Engineer: The target is the H repeat-associated protein N-terminal domain-containing protein from Planctomycetia: MNSPAAIVCKSFVNVTDPRAERGHNHDLLEVIFITLTATICGANSWTDVERFANGKIKWFRRYIKLENGVPSHDTLGRIFSRLDTGEFLAAMHHWVDQFARSLRGKGIAIDGKVLRGSFDRAAAQSPLHTMAAFATETRLVIRQLSGIPDEKLTEDVLSLSQAARELHGRPHPSTIWRWAKRGVNGVKLETIRIGSGRIYTSKQSVARFLEATQESAKS

The starting minibinder is: SDEELEKEYKKANKELEKMGAKLLKKLKKKVKKGKKKLTKKEKKAIKEFEKKHDEVYDKFGKDDNTIVFYLFLRIQYVANRYFGYN

Predicted complex (target, then binder):
């Protein structure tokens, strides 16, 4: 079984380092590991990431070298703003799948605060905001696959009716179902099947769907 | 034996999972209520969890239980971010 650190390395090994060949003070995989662990825990600013990593540097050094210490928040922001979006998103999807598999069988309470913020934001284009949104969805997937008690599962995951009620304009639940089944302009709402029949979604998935269909909505 | 060590490792991780889940639930409840300080008992509980987490790592040379990994880091972040715990 792979450690959480090994899962990060495996998932992100093919992400191109955007920096000049000379002067790398911080390894890209180490930077991603720090940032990903911090954001899954709730960090939503580069200053928060830097502070957390510095406070736990002995723990991080169990898994990564950090020869030059923790990168500054400015360095973190600069690196992530220049990553290839397609490579990073593919690596994030792989990581989410692997991390969720390793959590199979245990419940973890999910903090829904970040999820709500993600759904309400217009076109968040900051790399950290994107990573925080993915981290929020990852926590929801972790809850779904870990066997979290029904009370907490119900509180953090949306049925299609709940998703309809959470949206501005309160569309009919059949509209949400059509987004999942037929999509809009080739984009389908992501869903998670629980047990043998029920379909659920998340605020994060709905936000991504709305953003992805935004280009056609401009007309 | 290797089998006995693996059994002991799994048992230790089960205990850490119980400790961590209970502790995280309590911390999140305090955050929801807007509390700004940890009691001495709460700080001691966090330190005890840290100590046991370190002991398992030191004894077995690995930390591949993802739930324990998540719980440890989540507790550390919440305690520091909302209560100033270092």
């Amino acid at each position: 079984m792979n450690s959480p650190a090994a899962i990060v390395c495996k998932s992100f090994v093919n992400v191109t380092d955007p920096r000049a060949e000379r002067g790398h003070n911080h390894d890209l995989l180490e930077v991603i590991f720090i940032t990903l662990t911090a954001t899954i825990c709730g960090a939503n600013s580069w200053t928060d990431v830097e502070r957390f990593a510095n406070g736990k540097i002995k723990w991080f050094r169990r898994y990564i070298k950090l020869e030059n210490g923790v990168p500054s928040h400015d360095t973190l922001g600069r690196i992530f703003s220049r990553l290839d979006t397609g490579e990073f998103l593919a690596a994030m999807h792989h990581w989410v799948d692997q991390f969720a598999r390793s959590l199979r069988g245990k419940g973890i309470a999910i903090d829904g605060k970040v999820l709500r913020g993600s759904f309400d934001r217009a076109a968040a284009q900051s790399p950290l905001h994107t990573m925080a949104a993915f981290a929020t969805e990852t926590r929801l997937v972790i809850r779904q696959l870990s066997g979290i008690p029904d009370e907490k599962l119900t509180e953090d995951v949306l049925s299609l009716s709940q998703a309809a009620r959470e949206l501005h304009g309160r569309p009919h639940p059949s509209t949400i179902w059509r987004w999942a089944k037929r999509g809009v302009n080739g984009v389908k709402l992501e869903t998670i099947r629980i047990g043998s029949g029920r379909i659920y979604t998340s605020k994060q998935s709905v936000a991504r769907f709305l953003e992805a269909t935004q280009e056609s909505a401009k007309s | 034996s290797d089998e006995e060590l693996e059994k002991e490792y799994k048992k230790a991780n089960k205990e850490l999972e119980k400790m961590g889940a209970k502790l995280l639930k309590k911390l999140k409840k305090k955050v929801k209520k807007g509390k700004k300080k940890l009691t001495k008992k709460e700080k001691k509980a966090i330190k005890e969890f840290e100590k046991k987490h370190d002991e398992v790592y030191d004894k077995f040379g690995k930390d591949d239980n993802t739930i324990v990994f998540y719980l440890f880091l989540r507790i550390q972040y919440v305690a520091n971010r909302y209560f100033g715990y270092n």

Analyst: Every structure and outcome here is a model's prediction, untested by experiment.

Engineer: What happens with I67L, Y70V and R74M in the binder's third helix?

Analyst: Predicted binding is stronger, so this mutant becomes the baseline. The binder repositions, with L67 keeping the target's K106 and trading L103 and I108 for L145. V70 meets target F99 and L145, whereas tyrosine met I40 and R139. M74 gives up arginine's hydrogen bond to the target's C41 backbone and lies against R139 and I142. Removing a positive charge near R139 may help, but no swap is isolated.

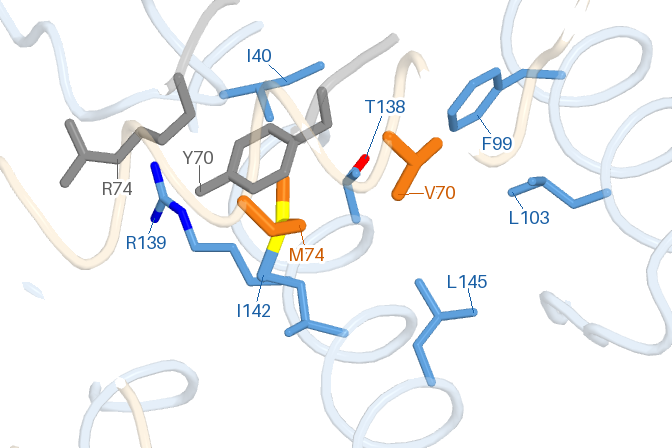
Y70V and R74M near target F99, R139, I142 and L145, with old side chains gray, new ones orange and target residues blue. Only one of the repeated predictions is pictured each time, with dashes for its possible hydrogen bonds; the description keeps to bonds found in a majority of the models.

Engineer: How about K28R, F69L and Y82H?

Analyst: That ranks far worse. In the first helix, R28 loses lysine's hydrogen bonds to target S146 and I148, while in the third, H82 loses target L153. L69 keeps the target's P4 and W59 but not F33 or Y63, suggesting that leucine underfills this aromatic pocket.

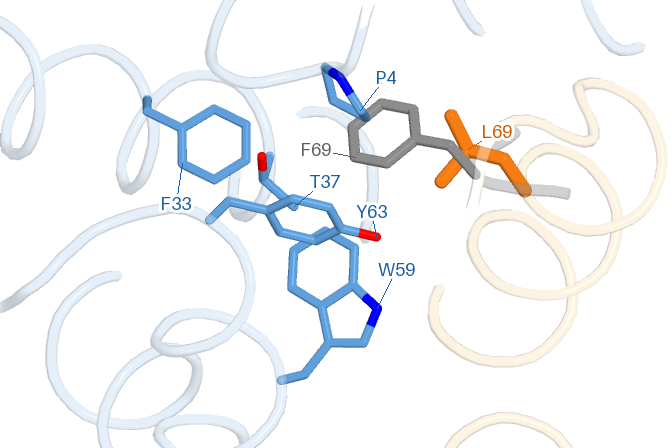
F69L beside target P4, F33, W59 and Y63.

Engineer: And L71Y, Y77V and Y82Q, all in the third helix?

Analyst: The modelled interaction gets much weaker. The binder's Y77 lies across target C41, G42, R139 and L153, a surface that valine only brushes, probably for lack of reach. Y71 loses a faint contact with target L145, and Q82 lets go of L153.

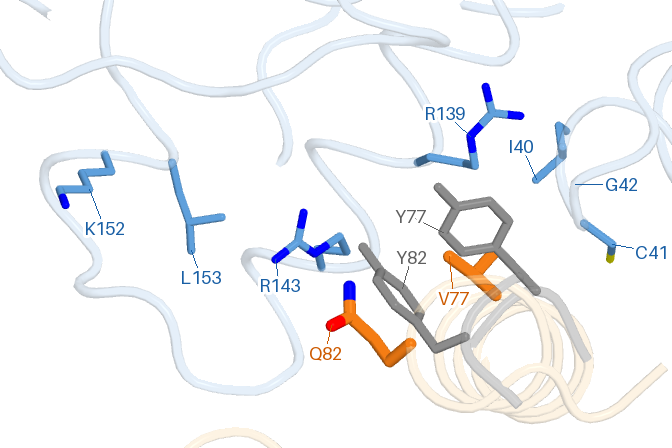
Y77V and Y82Q near target C41, G42, R139 and L153.

Engineer: What do H53D, D63I and F72Y do?

Analyst: They strengthen predicted binding, and all three carry forward. In the second helix, D53 replaces a hydrogen bond to the target's R62 with a salt bridge. The binder's loop residue I63 gives up aspartate's polar bonds but rests against target S3, R62 and Y63. Y72 stays on target W59, and its hydroxyl allows a new hydrogen bond to K56. Any of these could contribute.

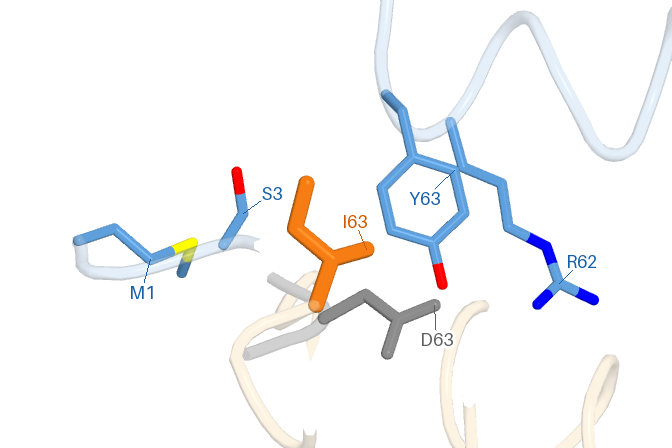
D63I next to target S3, R62 and Y63.

Engineer: From that baseline, what about F69W, M74W and Y77S?

Analyst: This mutant ranks worse. W69 gains the target's F99 but loses F33, W74 leaves target R139 and I142, and S77 retains only C41. The tryptophans may be too bulky and serine too short. The binder also moves, breaking its E17 salt bridge to target K106.

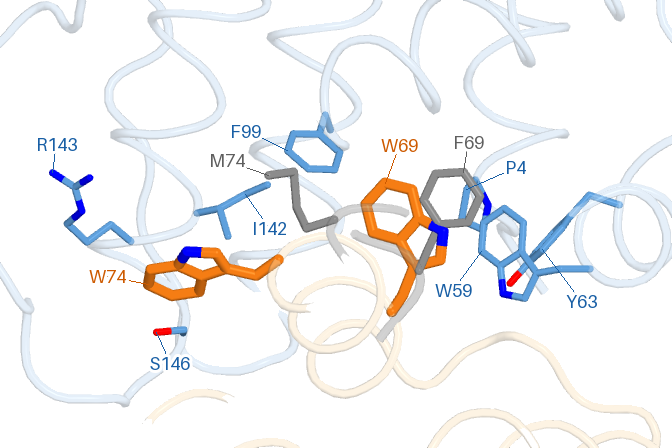
F69W and M74W near target W59, F99 and I142.

Engineer: Suppose the swaps are Y57W, I63S and Y72F.

Analyst: The ranking is far worse, and the mutant's placement is too uncertain to read contacts from. In the baseline, binder Y57 and I63 both lean on target R62, and Y72 hydrogen-bonds to target K56. Phenylalanine cannot make that bond, but the cause of the drop remains unclear.

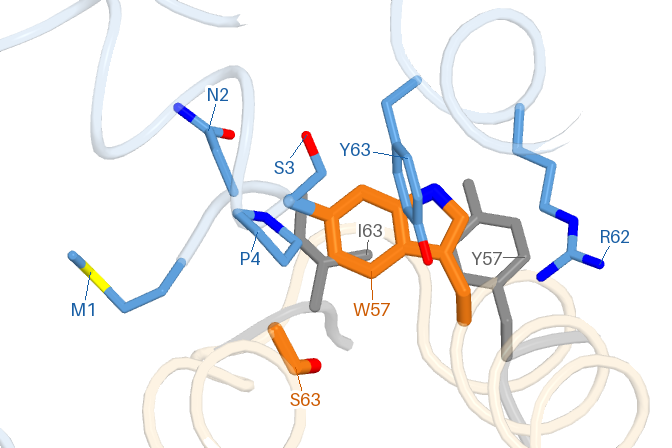
I63S and Y57W near target S3, R62 and Y63.

Engineer: Where do D54L, L67A and M74E leave things?

Analyst: Predicted binding is weaker. L54, in the second helix, still touches the target's R62 but cannot form aspartate's salt bridge. A67 loses target L145 and only grazes K106. E74 leaves target R139 and I142 for a salt bridge with R143, which apparently does not offset the losses.

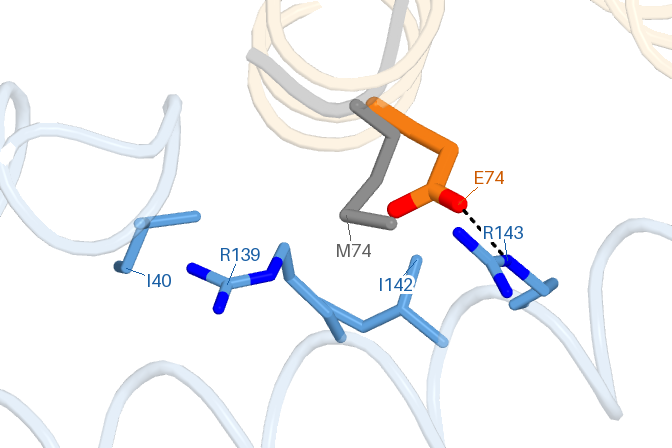
M74E beside target R139, I142 and R143.

Engineer: What comes of K62V, L67Q and Q76E?

Analyst: A weaker modelled interaction. The binder's loop position 62 makes no lasting contact either way. E76 trades target C41 for a salt bridge with K56, while Q67 moves from target K106 and L145 to I108. As with alanine, the inference is that position 67 prefers a sizeable hydrophobic side chain.

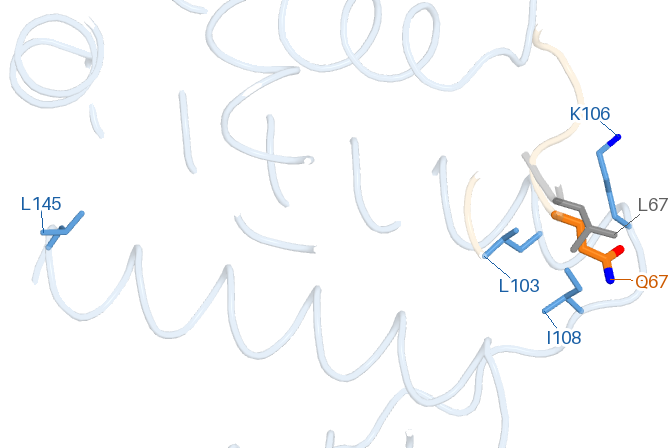
L67Q among target L103, K106, I108 and L145.

Engineer: And Q76E together with I63G and M74R?

Analyst: It ranks worse. E76 again pairs with the target's K56, and R74 loses target R139 but hydrogen-bonds to S146. Binder G63 makes a backbone hydrogen bond to target Y63, yet has no side chain to cover S3 and R62. The binder shifts and loses its bonds to target S102 and K106, so new polar contacts may come at the expense of existing ones.

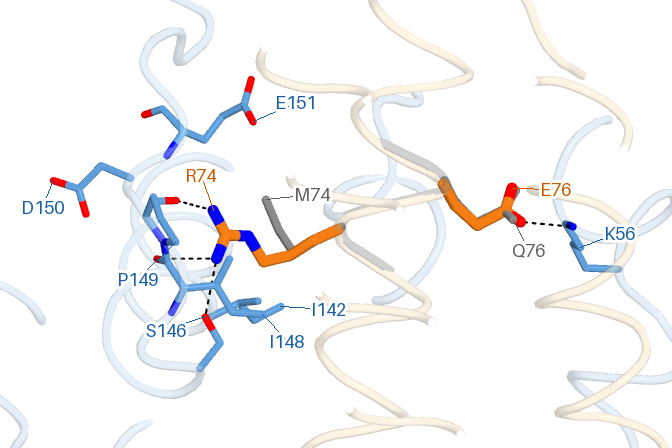
M74R and Q76E near target K56, I142 and S146, with the old binder laid onto the new pose.

Engineer: How do D53Q, D64S and Y77W fare?

Analyst: Predicted binding is much weaker. Neutral Q53 exchanges the salt bridge to target R62 for a hydrogen bond to W59. In the loop, S64 loses light contact with the target's N-terminus. W77 keeps target C41 and R139 but misses G42, so a larger ring seems no substitute for tyrosine.

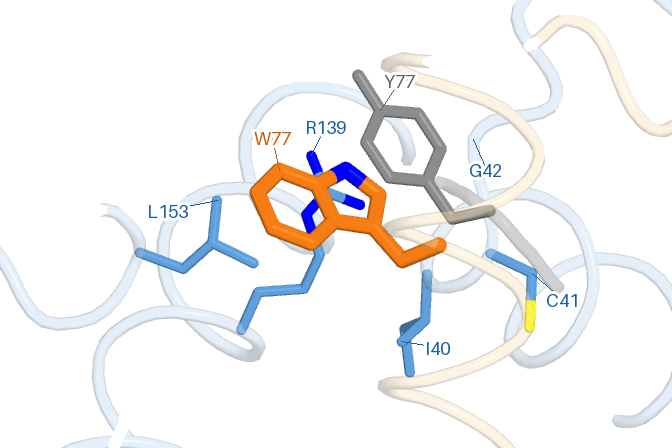
Y77W beside target C41, G42 and R139.

Engineer: What about D53N, F69W and L73I?

Analyst: The modelled interaction weakens sharply. N53 only skims the target's R62, again suggesting that the charge matters. I73, branched closer to the backbone than leucine, loses target T37. W69 adds target T37 and F99, but the binder moves and its T66 leaves target S102 and L103. A wider reach at one position need not improve the whole fit.

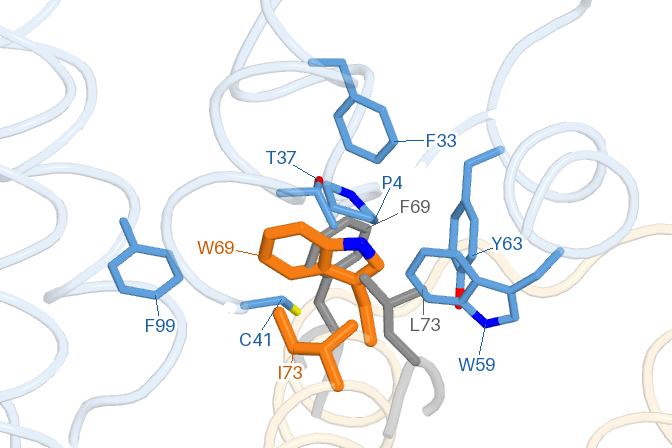
F69W and L73I near target F33, T37, C41, W59 and F99.

Engineer: What is the effect of K28L, V70Y and M74G?

Analyst: The mutant ranks better and becomes the baseline. L28 moves from target S146 to R143. The restored Y70 keeps valine's contacts with target F99 and I142 and adds W95, while G74 only brushes I142. Positions 70 and 74 are a helical turn apart, so glycine may make room for the ring. That could explain why tyrosine is acceptable here after being replaced earlier, though the contacts don't prove it.

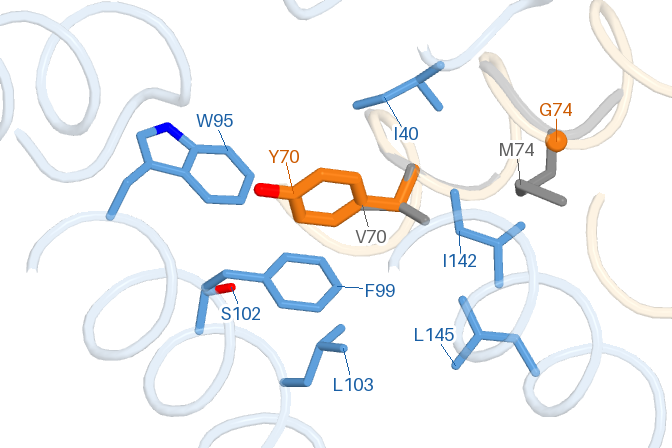
V70Y and M74G near target W95, F99 and I142.

Engineer: And L5E, T66I and L67I?

Analyst: Predicted binding gets stronger, and these carry forward too. I66, in the third helix, meets the target's P4, a suitably nonpolar partner, whereas threonine touched S102. Binder Y70 now hydrogen-bonds to that serine. I67 keeps target K106 and L145, and position 5 has no steady target contact before or after, so contacts reveal no role for those two swaps.

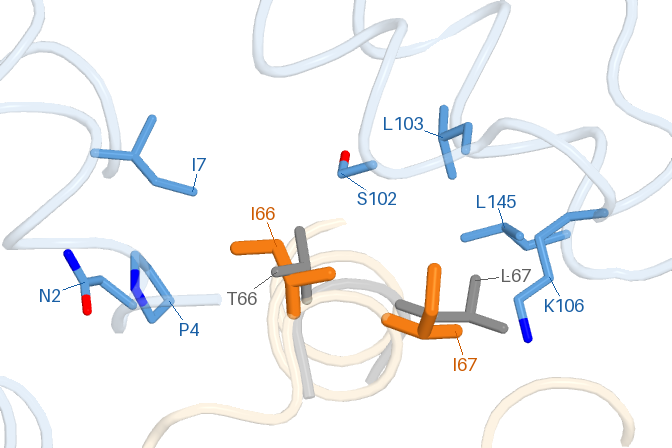
T66I and L67I near target P4, S102, K106 and L145.

Engineer: What do A21M, L24M and K29R do in the first helix?

Analyst: They weaken the modelled interaction. M21 reaches target K106 instead of grazing L145 and S146, M24 adds R143 to its S146 contact, and R29 loses a faint touch on I148. Meanwhile binder Y70 loses target L103 and its bond to S102, so the longer side chains may unsettle the neighbouring helix.

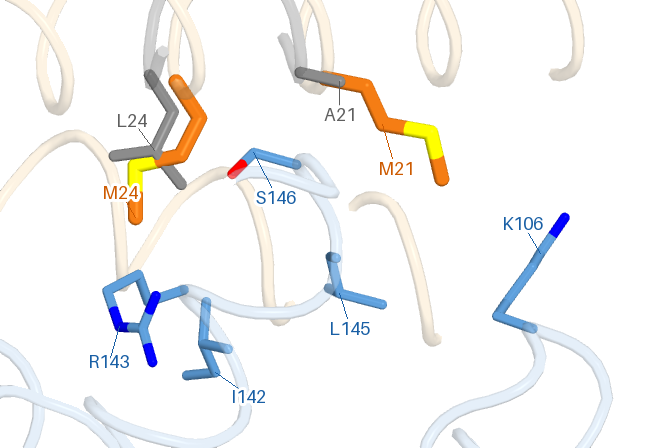
L24M and A21M near target K106, R143 and S146.

Engineer: How about I66L, I67V and Y70D?

Analyst: That ranks far worse. L66 adds target S3 and I7, but the shorter V67 loses L145. D70 keeps the hydrogen bond to target S102 and contact with F99 while losing L103 and I142. A charge in this hydrophobic patch is plausibly costly, though the other swaps may share responsibility.

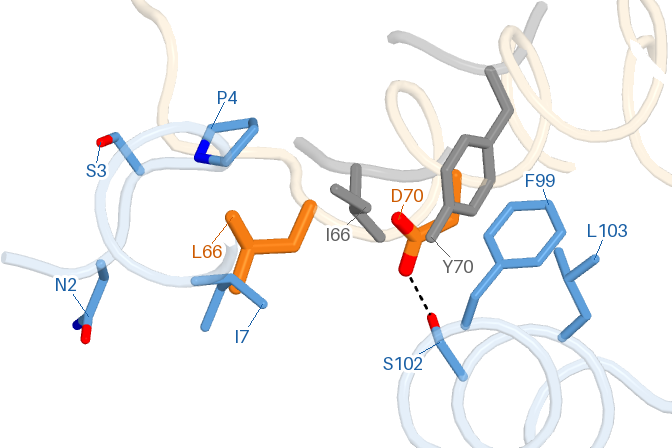
Y70D and I66L near target P4, F99, S102 and L103.

Engineer: Which design is best overall?

Analyst: The baseline reached with L5E, T66I and L67I. It ranks far better than the start and has a confidently predicted interface: SDEEEEKEYKKANKELEKMGAKLLKKLLKKVKKGKKKLTKKEKKAIKEFEKKDDEVYDKFGKIDNIIVFYLYLGIQYVANRYFGYN

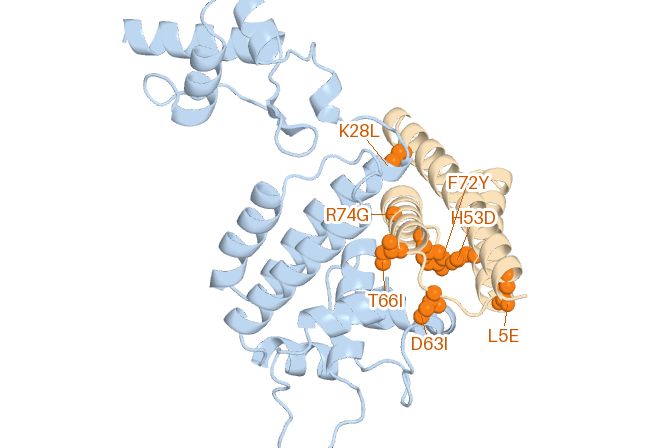
The final complex, with the target pale blue, the binder pale orange and side chains that differ from the start as orange spheres.

Engineer: So what does this target want from a binder?

Analyst: The predictions favor a largely hydrophobic third helix, though the swaps came in groups and individual preferences are inferred. Binder F69 fits among target P4, F33, W59 and Y63, L73 meets T37, I40 and C41, and Y77 covers C41, G42 and R139. Binder Y70, paired with glycine at 74, sits against target F99, L103 and I142 and bonds to S102. Isoleucine suits binder positions 63 and 66, and isoleucine or leucine suits 67.

Around that core, the predictions favor binder aspartates at 53 and 54 for target R62, and binder E50, Y72 and Q76 for target K56. They disfavor neutralizing those aspartates, replacing F69 or Y77 with smaller or larger residues, putting small or polar residues at 63 or 67, and placing a charge at 70 or 74.